# Helix 1 against a DUF2203 family protein, one edit at a time

The target is a DUF2203 family protein from Planctomycetota, possibly one domain of a longer chain. Its sequence is: MNAASPPWAKKKYYTLAEANATLPLLRSILRDVTTLAGELRDRFERLHRLQNAKGGLDSAHQEEVQQLIEEFERGQEKMTEYEHELEKLNVELKDHHTGLIDFRHLKDGKEIYLCWRLGEAVVAHWHDLDAGVAGRQQLTQQIHNG

The binder is an 87-residue minibinder. The starting design is: GMSKEEAEKKAKEKAEYYAEVLVLLVEYKARKLKKEGGLTEEQVEAVIKEFSRLIRAIDLPELEKLSEDLELFEGLFNFVVEEAKSQ

Here is the predicted structure of the unmutated complex.
């Protein structure tokens, strides 16, 4: 990837407005992430089934397993590239399958995460740094205009 | 509250912010097309350059519209891609 990053990628914190304005780019990246995550899951399950199959001395069977391993490894490398894109945006990927991300944010001087999942229209949730997604809460009406 | 000068400064900063995001989105999509064999490196650079020129010529309301309307963005993106292929 080239070195052109948005100015906010050099800052520690997103405002709510910055997070919402970044969503068009994040949707594009996270659609690719979630699609690839599903493909990797399918490939892993297929590989597991083939490795448990009887007849492991068959050279054609061994060749298919090797090909699947290589495809899986290439997919993992591709996922690392997507993760790097998100790092450049200073966004933390929390769940590859659902496209769940966190933005660091200051709320009245306190560090929190703004929280967004692929498919949600806007950034409308937050949680404490230690709470994770299980503790996500809706933003108040005043914060939504930020 | 806010002075006219402060309001104009904030609007300019916001417009630059939206423009930067849209350029990064174009770059992301153009590089994906290149990986899929749909564009050469020269065409990727042409797409980014032309889209950047167009984006920096419009004001904040139009930038917000492009950011919010996927079909409008995709239409403009595809138009710029086809122009780059024609050169």
């Amino acid at each position: 990837m080239n070195a052109a990053s948005p100015p906010w990628a050099k800052k520690k914190y997103y405002t709510l407005a910055e997070a919402n304005a970044t969503l068009p780019l994040l949707r594009s990246i996270l659609r690719d992430v979630t699609t690839l995550a599903g493909e990797l899951r399918d490939r892993f399950e297929r590989l597991h089934r083939l490795q448990n199959a009887k007849g492991g001395l068959d050279s054609a069977h061994q060749e298919e397993v090797q090909q699947l391993i290589e495809e899986f490894e290439r997919g993992q490398e591709k996922m690392t590239e997507y993760e790097h894109e998100l790092e450049k945006l200073n966004v933390e990927l929390k769940d590859h399958h659902t496209g769940l991300i966190d933005f660091r944010h200051l709320k009245d001087g306190k560090e929190i995460y703004l929280c967004w999942r692929l498919g949600e229209a806007v950034v409308a949730h937050w949680h404490d740094l230690d709470a994770g997604v299980a503790g996500r809460q809706q933003l108040t009406q005043q914060i939504h205009n930020g | 509250g806010m002075s006219k000068e402060e309001a104009e400064k904030k609007a300019k900063e916001k417009a630059e912010y939206y423009a930067e995001v849209l350029v990064l989105l174009v770059e992301y999509k153009a590089r994906k097309l290149k990986k899929e064999g749909g564009l050469t490196e020269e065409q990727v650079e042409a797409v980014i350059k032309e889209f950047s020129r167009l984006i920096r010529a419009i004001d904040l309301p139009e930038l917000e519209k492009l950011s919010e309307d996927l079909e409008l963005f995709e239409g403009l993106f595809n138009f710029v891609v086809e122009e780059a292929k024609s050169q």

## The site and the starting contacts

The starting binder meets the target through its first helix. Near the beginning of the contact, the binder's Tyr17, Glu20, Val21 and Leu24 sit by target residues Pro6, Pro7, Trp8, Glu18, Ala21 and Thr22. Further along, the binder's Leu25 lies against target Pro24 and Leu25. Beyond that the surface turns more polar: the binder's Tyr28, Lys32 and Lys35 face a region that includes target Ser28, Asp32, Glu81 and Tyr82.

Everything here is computed: structures are models, and each outcome is a predicted change in binding, not a measured one. Each design is compared with the baseline, meaning the best design so far, and only edits that improve it are carried forward.

## Along the helix: positions 28, 21 and 24

Q: The binder's Tyr28 touches target Leu25, Ser28, Ile29 and Tyr82, and hydrogen-bonds to target Asp32. Its neighbor Lys29 only grazes target Ser28. What happens with tyrosine 28 to phenylalanine and lysine 29 to methionine?

A: The modelled interface deteriorates sharply, and the baseline stays. The model no longer places the binder reliably, so new contacts cannot be read. Phenylalanine lacks the hydroxyl that tyrosine offers Asp32, which may contribute, but the two edits are not separated.

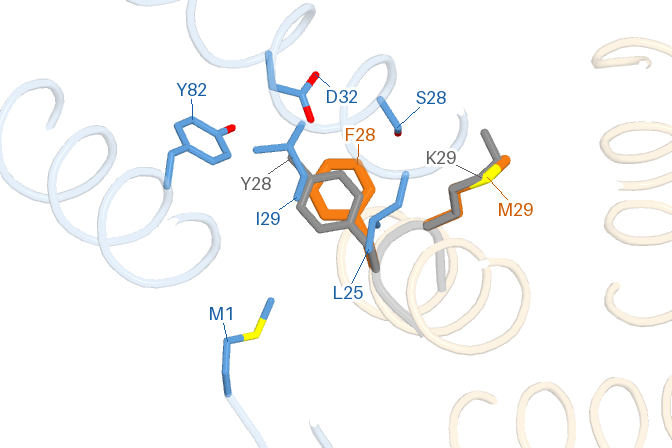
Tyrosine 28 to phenylalanine and lysine 29 to methionine, near target Ser28, Asp32 and Tyr82, with the old side chains gray, the new ones orange and the target's residues blue; the variant is laid onto the earlier design's pose. Only one of the repeated predictions is pictured each time, with dashes for its possible hydrogen bonds; a bond that most other predictions lack is treated as absent in the text.

Q: Val21 of the binder rests on target Trp8, Ala21 and Thr22. Ser67, on the third helix, makes slight contact with target Pro24. How does the design fare with valine 21 to proline and serine 67 to aspartate?

A: Again there is a sharp loss: the modelled interface deteriorates far below the baseline, which is kept. Pro21 reaches only target Ala21, Asp67 stays at the margin near target Ala21 and Pro24, and the binder's Leu24 loses its contact with target Pro6. Proline tends to disrupt helices, a plausible cause, though the aspartate arrived with it.

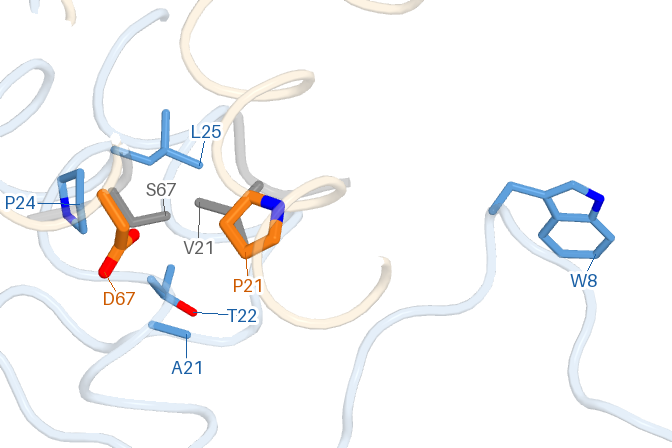
Valine 21 to proline and serine 67 to aspartate, with target Trp8, Ala21, Thr22 and Pro24.

Q: The binder's Leu24 sits against target Pro6 and Leu25, while Glu27 lightly meets target Asn2. What follows from leucine 24 to isoleucine and glutamate 27 to proline?

A: The baseline survives this one too, because the modelled interface deteriorates by a large margin. No dependable placement emerges, so the fate of either contact is unknown. A proline within the helix is a likely source of trouble, but the isoleucine cannot be cleared.

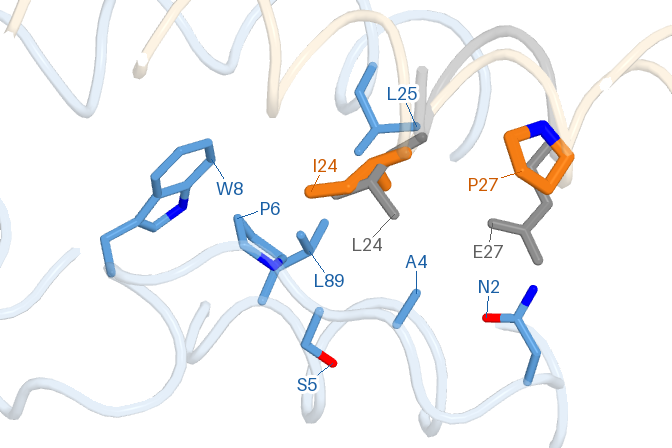
Leucine 24 to isoleucine and glutamate 27 to proline, near target Asn2, Pro6 and Leu25, with the variant laid onto the earlier design's pose.

## Positions 14 and 25, and the polar end at 28

Q: Lys14 of the binder has no steady contact with the target, and Glu27 has only its faint touch on target Asn2. What do lysine 14 to tryptophan and glutamate 27 to arginine do?

A: The modelled interface improves, and both edits enter the baseline. Trp14 now lies against target Ala17 and Glu18, and the binder's Glu20 and Leu24 both gain contact with target Trp8. Arg27 finds no steady partner. The broad aromatic surface of tryptophan is a reasonable explanation, though this design alone cannot rule out a contribution from Arg27.

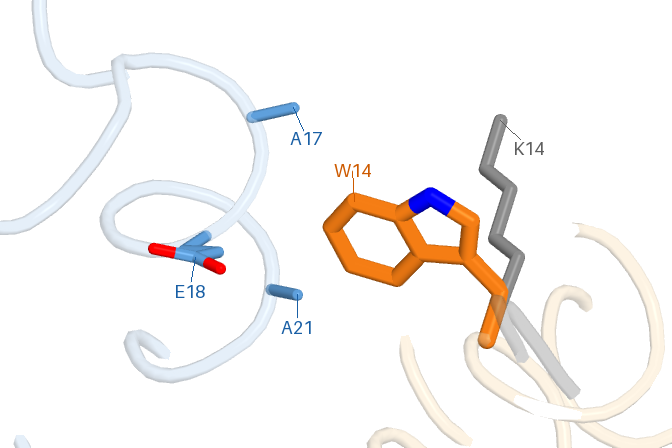
Lysine 14 to tryptophan, with target Ala17, Glu18 and Ala21.

Q: The binder's Leu25 presses on target Pro24 and Leu25, both greasy residues. Can the site accept leucine 25 to glutamine?

A: It appears not: the modelled interface deteriorates severely, and the baseline is unchanged. Gln25 still touches Pro24 and Leu25, and even adds hydrogen bonds to the target's Ser28 and to the backbone of Pro24. Meanwhile, the binder's Trp14 and Tyr17 lose their contacts with target Glu18. The probable problem is a polar side chain sitting where a greasy one suits the surroundings, a cost the extra hydrogen bonds do not repay.

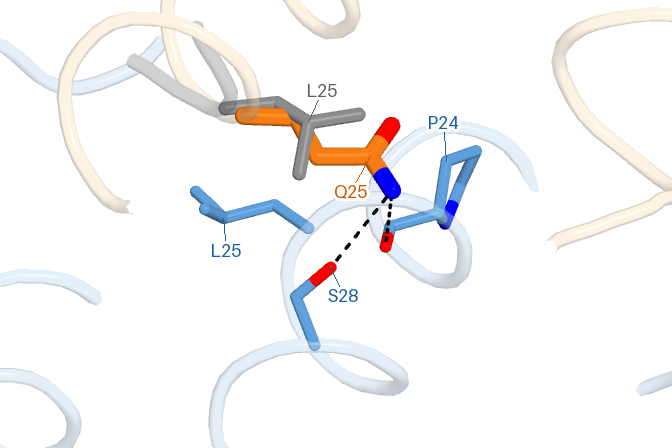
Leucine 25 to glutamine, with target Pro24, Leu25 and Ser28.

Q: In the current baseline, the binder's Tyr28 touches target Ser28, Ile29 and Tyr82, and hydrogen-bonds to Asp32. What does tyrosine 28 to arginine change?

A: With this single edit the modelled interface improves, so Arg28 joins the baseline. It forms salt bridges with target Asp32 and Glu85, hydrogen-bonds to both the side chain and the backbone of target Ser28, and still rests on Ile29. The likely gain is a positive charge placed between two acids.

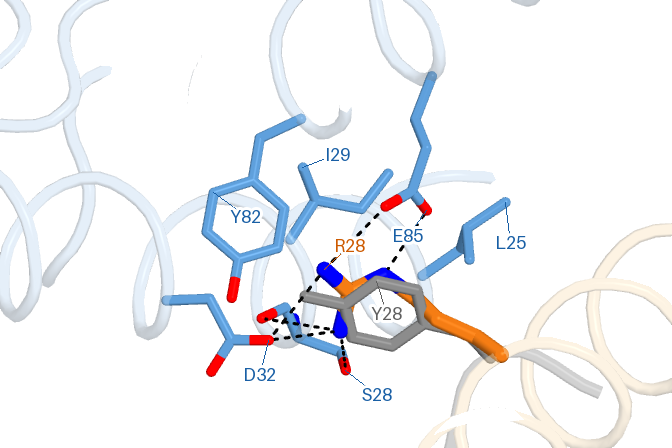
Tyrosine 28 to arginine, with target Ser28, Asp32, Tyr82 and Glu85.

Q: Trp14 of the binder now covers target Ala17, Glu18 and Ala21. Does tryptophan 14 to arginine, a long side chain with a positive charge, do as well there?

A: The modelled interface deteriorates, and tryptophan stays in the baseline. Arg14 has no steady contact, and the whole binder shifts: Tyr17 gives up target Pro7 and its hydrogen bond to Thr22, while Leu24 swaps target Trp8 for Ala4 and Ser5. Losing the aromatic surface probably matters more here than gaining a charge near Glu18.

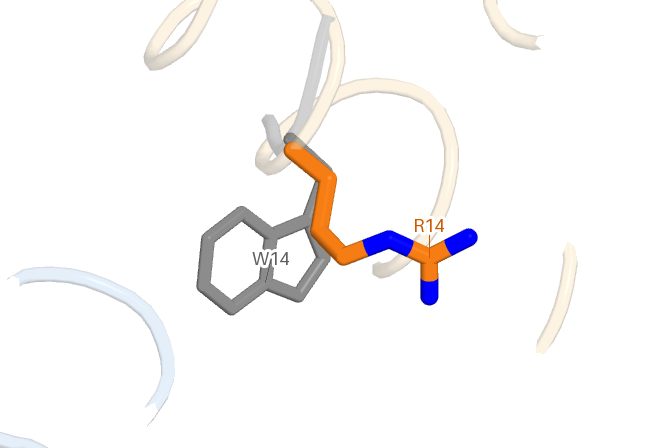
Tryptophan 14 to arginine, with the old binder laid onto the new pose and no target residue close enough to be drawn.

## The aromatic pair at 17 and 18

Q: Tyr18 of the binder touches the target only at Ala21. What does tyrosine 18 to phenylalanine, which simply removes the hydroxyl, do?

A: Very little. The modelled interface stays about level, and the baseline keeps its tyrosine. Phe18 makes the same contact with Ala21, which suggests that the hydroxyl has no important role at this small, nonpolar residue.

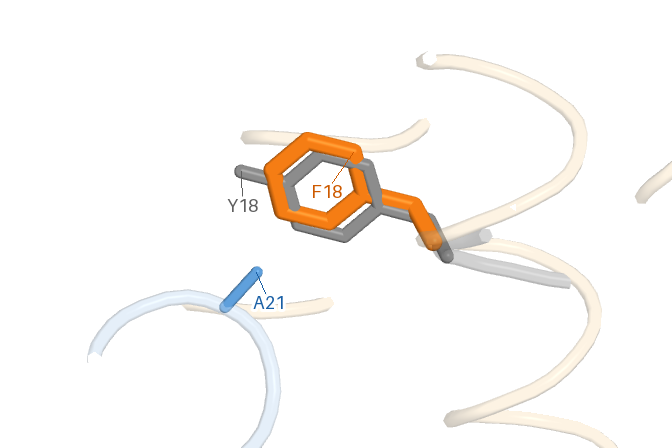
Tyrosine 18 to phenylalanine, with target Ala21.

Q: The binder's Tyr17 is busier. It touches target Pro7, Trp8, Glu18 and Ala21, and hydrogen-bonds to Thr22 and to the backbone of Glu18. Arg27 has no steady contact. What about tyrosine 17 to phenylalanine with arginine 27 to glutamate?

A: The modelled interface improves, and both edits are carried forward, returning position 27 to its original residue. Phe17 keeps Trp8, Glu18 and Ala21 but gives up Pro7 and both hydrogen bonds. Elsewhere, the binder's Leu24 exchanges target Trp8 for Pro6. The contacts do not explain the gain, and neither edit can be given the credit.

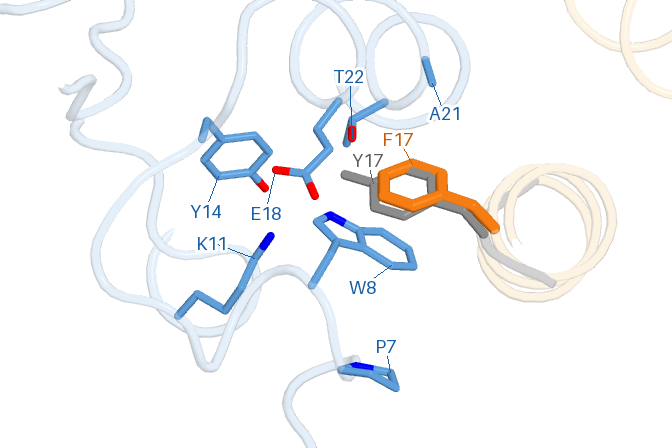
Tyrosine 17 to phenylalanine, with target Trp8, Glu18, Ala21 and Thr22.

## Positions 17 and 28 under further change

Q: Arg28 of the binder bridges target Asp32 and Glu85, hydrogen-bonds to Ser28 and touches Ile29. Ala11 has no steady contact. How do alanine 11 to leucine and arginine 28 to histidine compare?

A: Here the modelled interface deteriorates, leaving the baseline as it was. His28 keeps hydrogen bonds to Asp32 and Glu85 and reaches target Tyr82, but loses those to Ser28. Leu11 still meets nothing steadily. Histidine usually carries less positive charge than arginine, a likely handicap beside two acids, although the leucine is not excluded as a cause.

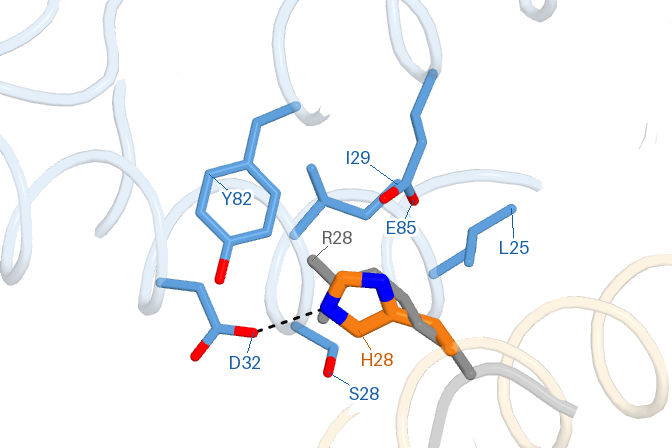
Arginine 28 to histidine, with target Ser28, Asp32, Tyr82 and Glu85.

Q: Phe17 of the binder lies against target Trp8, Glu18 and Ala21. What does phenylalanine 17 to glutamate do?

A: The modelled interface deteriorates drastically, and the baseline holds. Glu17 keeps only Trp8 and brings its negative charge close to target Glu18. Repulsion between like charges, along with the lost aromatic ring, is the probable reason.

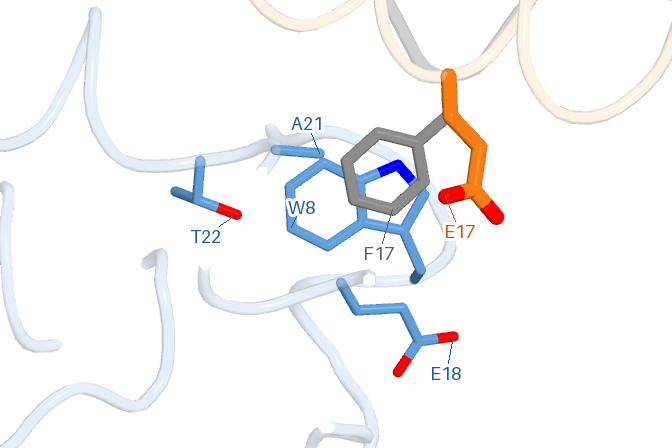
Phenylalanine 17 to glutamate, with target Trp8, Glu18 and Ala21.

Q: Now both positions change at once, from the same contacts: Phe17 on Trp8, Glu18 and Ala21, and Arg28 among Ser28, Ile29, Asp32 and Glu85. What becomes of phenylalanine 17 to leucine with arginine 28 to methionine?

A: No trustworthy arrangement comes back, and the modelled interface deteriorates heavily, so neither edit is kept. Methionine has no charge to offer Asp32 and Glu85, which may be part of the loss. How much belongs to the leucine is unresolved.

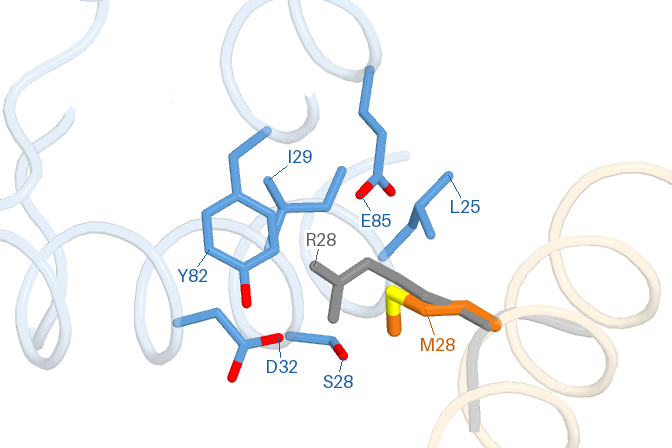
Arginine 28 to methionine, near target Ser28, Asp32 and Glu85, with the variant laid onto the earlier design's pose.

## The flanks at 20, 35 and 14, and position 28 again

Q: The binder's Glu20 touches target Pro7 and Trp8, and its Lys35 sits uncomfortably close to target Lys78, another positive charge. What happens with glutamate 20 to aspartate and lysine 35 to alanine?

A: The modelled interface barely moves, and the baseline remains. The shorter Asp20 keeps Trp8 but no longer reaches Pro7, while Ala35 has no steady contact. A small loss at one position could be hiding a small gain at the other; this design cannot tell.

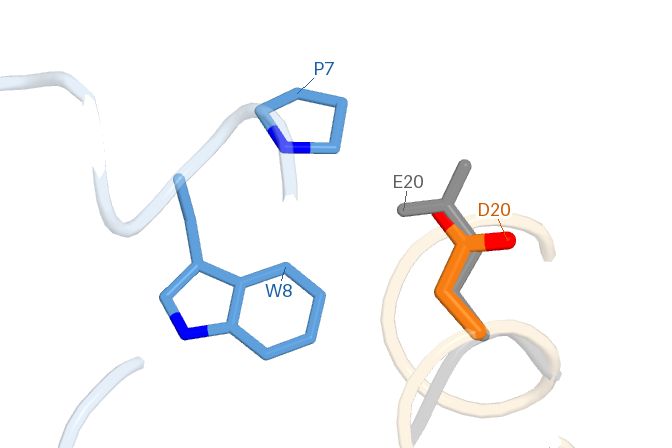
Glutamate 20 to aspartate, with target Pro7 and Trp8.

Q: Trp14 of the binder covers target Ala17 and Glu18, whereas Leu70, on the fourth helix, has no steady contact. What is the effect of tryptophan 14 to lysine and leucine 70 to proline?

A: The modelled interface deteriorates, so both original residues stay. Neither Lys14 nor Pro70 finds a steady target partner. The lost tryptophan surface is a fair suspect, as with arginine at this position, but a proline in a helix could also do harm.

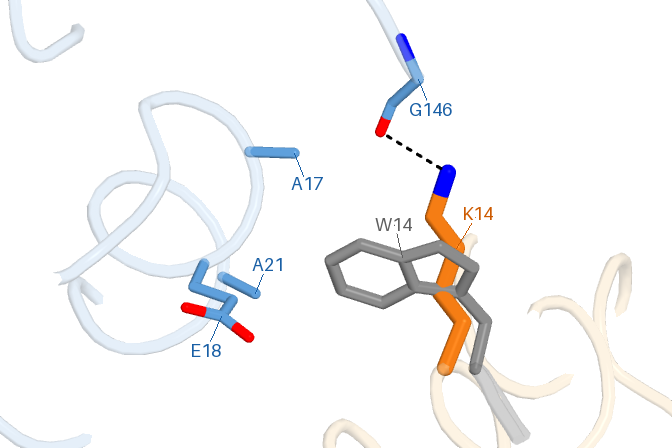
Tryptophan 14 to lysine, with target Ala17, Glu18 and Ala21.

Q: Is positive charge all that position 28 needs? Arg28 pairs with target Asp32 and Glu85 and hydrogen-bonds to Ser28; arginine 28 to lysine keeps the charge but changes the group that carries it.

A: Charge alone seems insufficient: the modelled interface deteriorates steeply, and arginine stays. The binder is no longer placed with confidence, so no contacts can be compared. Arginine can form more hydrogen bonds than lysine, which may be why it copes better with several polar partners.

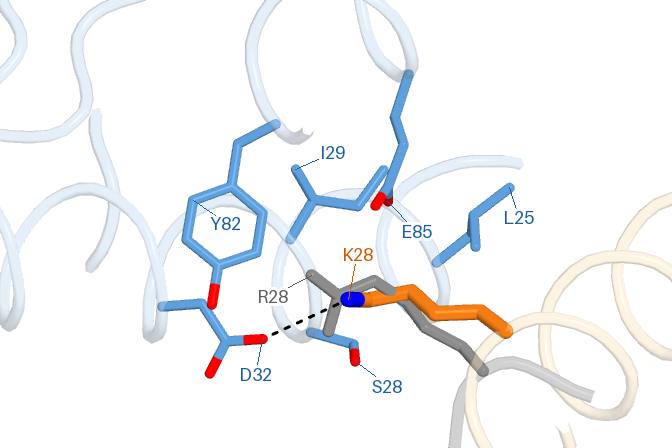
Arginine 28 to lysine, near target Ser28, Asp32 and Glu85.

Q: The last design starts from the same Arg28 contacts with target Ser28, Ile29, Asp32 and Glu85, and from Leu60, which has no steady contact. What do arginine 28 to asparagine and leucine 60 to phenylalanine do?

A: The modelled interface deteriorates badly, without a reliable placement, and the baseline stands. Asparagine is shorter and uncharged, so it probably cannot replace arginine between the two acids. The phenylalanine may also have played a part.

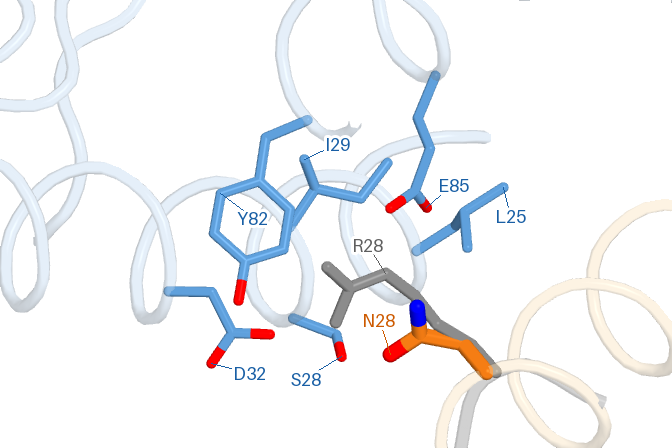
Arginine 28 to asparagine, near target Ser28, Asp32 and Glu85, with the variant laid onto the earlier design's pose.

The best design is therefore the one that gained Phe17, and it differs from the start at three positions: Trp14, Phe17 and Arg28. Compared with the start, its modelled interface improves greatly. Its sequence is: GMSKEEAEKKAKEWAEFYAEVLVLLVERKARKLKKEGGLTEEQVEAVIKEFSRLIRAIDLPELEKLSEDLELFEGLFNFVVEEAKSQ

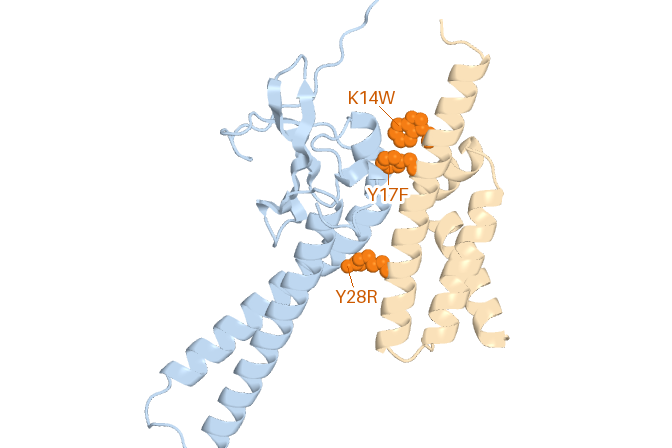
The whole final complex, with the target pale blue, the binder pale orange and the side chains that differ from the start shown as orange spheres.

## What this target wants from a binder

The predictions favor one helix with a greasy, aromatic stretch leading into a positively charged end. At position 14 they favor tryptophan against target Ala17 and Glu18; arginine alone does worse, as does lysine in a paired design. Position 17 suits an aromatic residue near target Trp8 and Ala21. Phenylalanine's edge over tyrosine is uncertain because another edit came with it, but glutamate beside target Glu18 is clearly disfavored. At position 18, tyrosine and phenylalanine are predicted to serve equally well.

Leucine suits position 25, against target Pro24 and Leu25, where glutamine fails despite new hydrogen bonds. Leu24 and Val21 also touch greasy target residues, but their alternatives were tried only in pairs, so the preference there is less certain.

Position 28 is the most demanding. Arginine, facing target Ser28, Asp32 and Glu85, is predicted to beat tyrosine and lysine in single edits; histidine, methionine and asparagine also lose, each alongside another change. Lys32, which was never edited, adds a second positive charge beside Asp32.

What the predictions warn against is negative charge near Glu18, a polar side chain at position 25 and, more tentatively, proline within the binding helix, since every proline came with a second edit.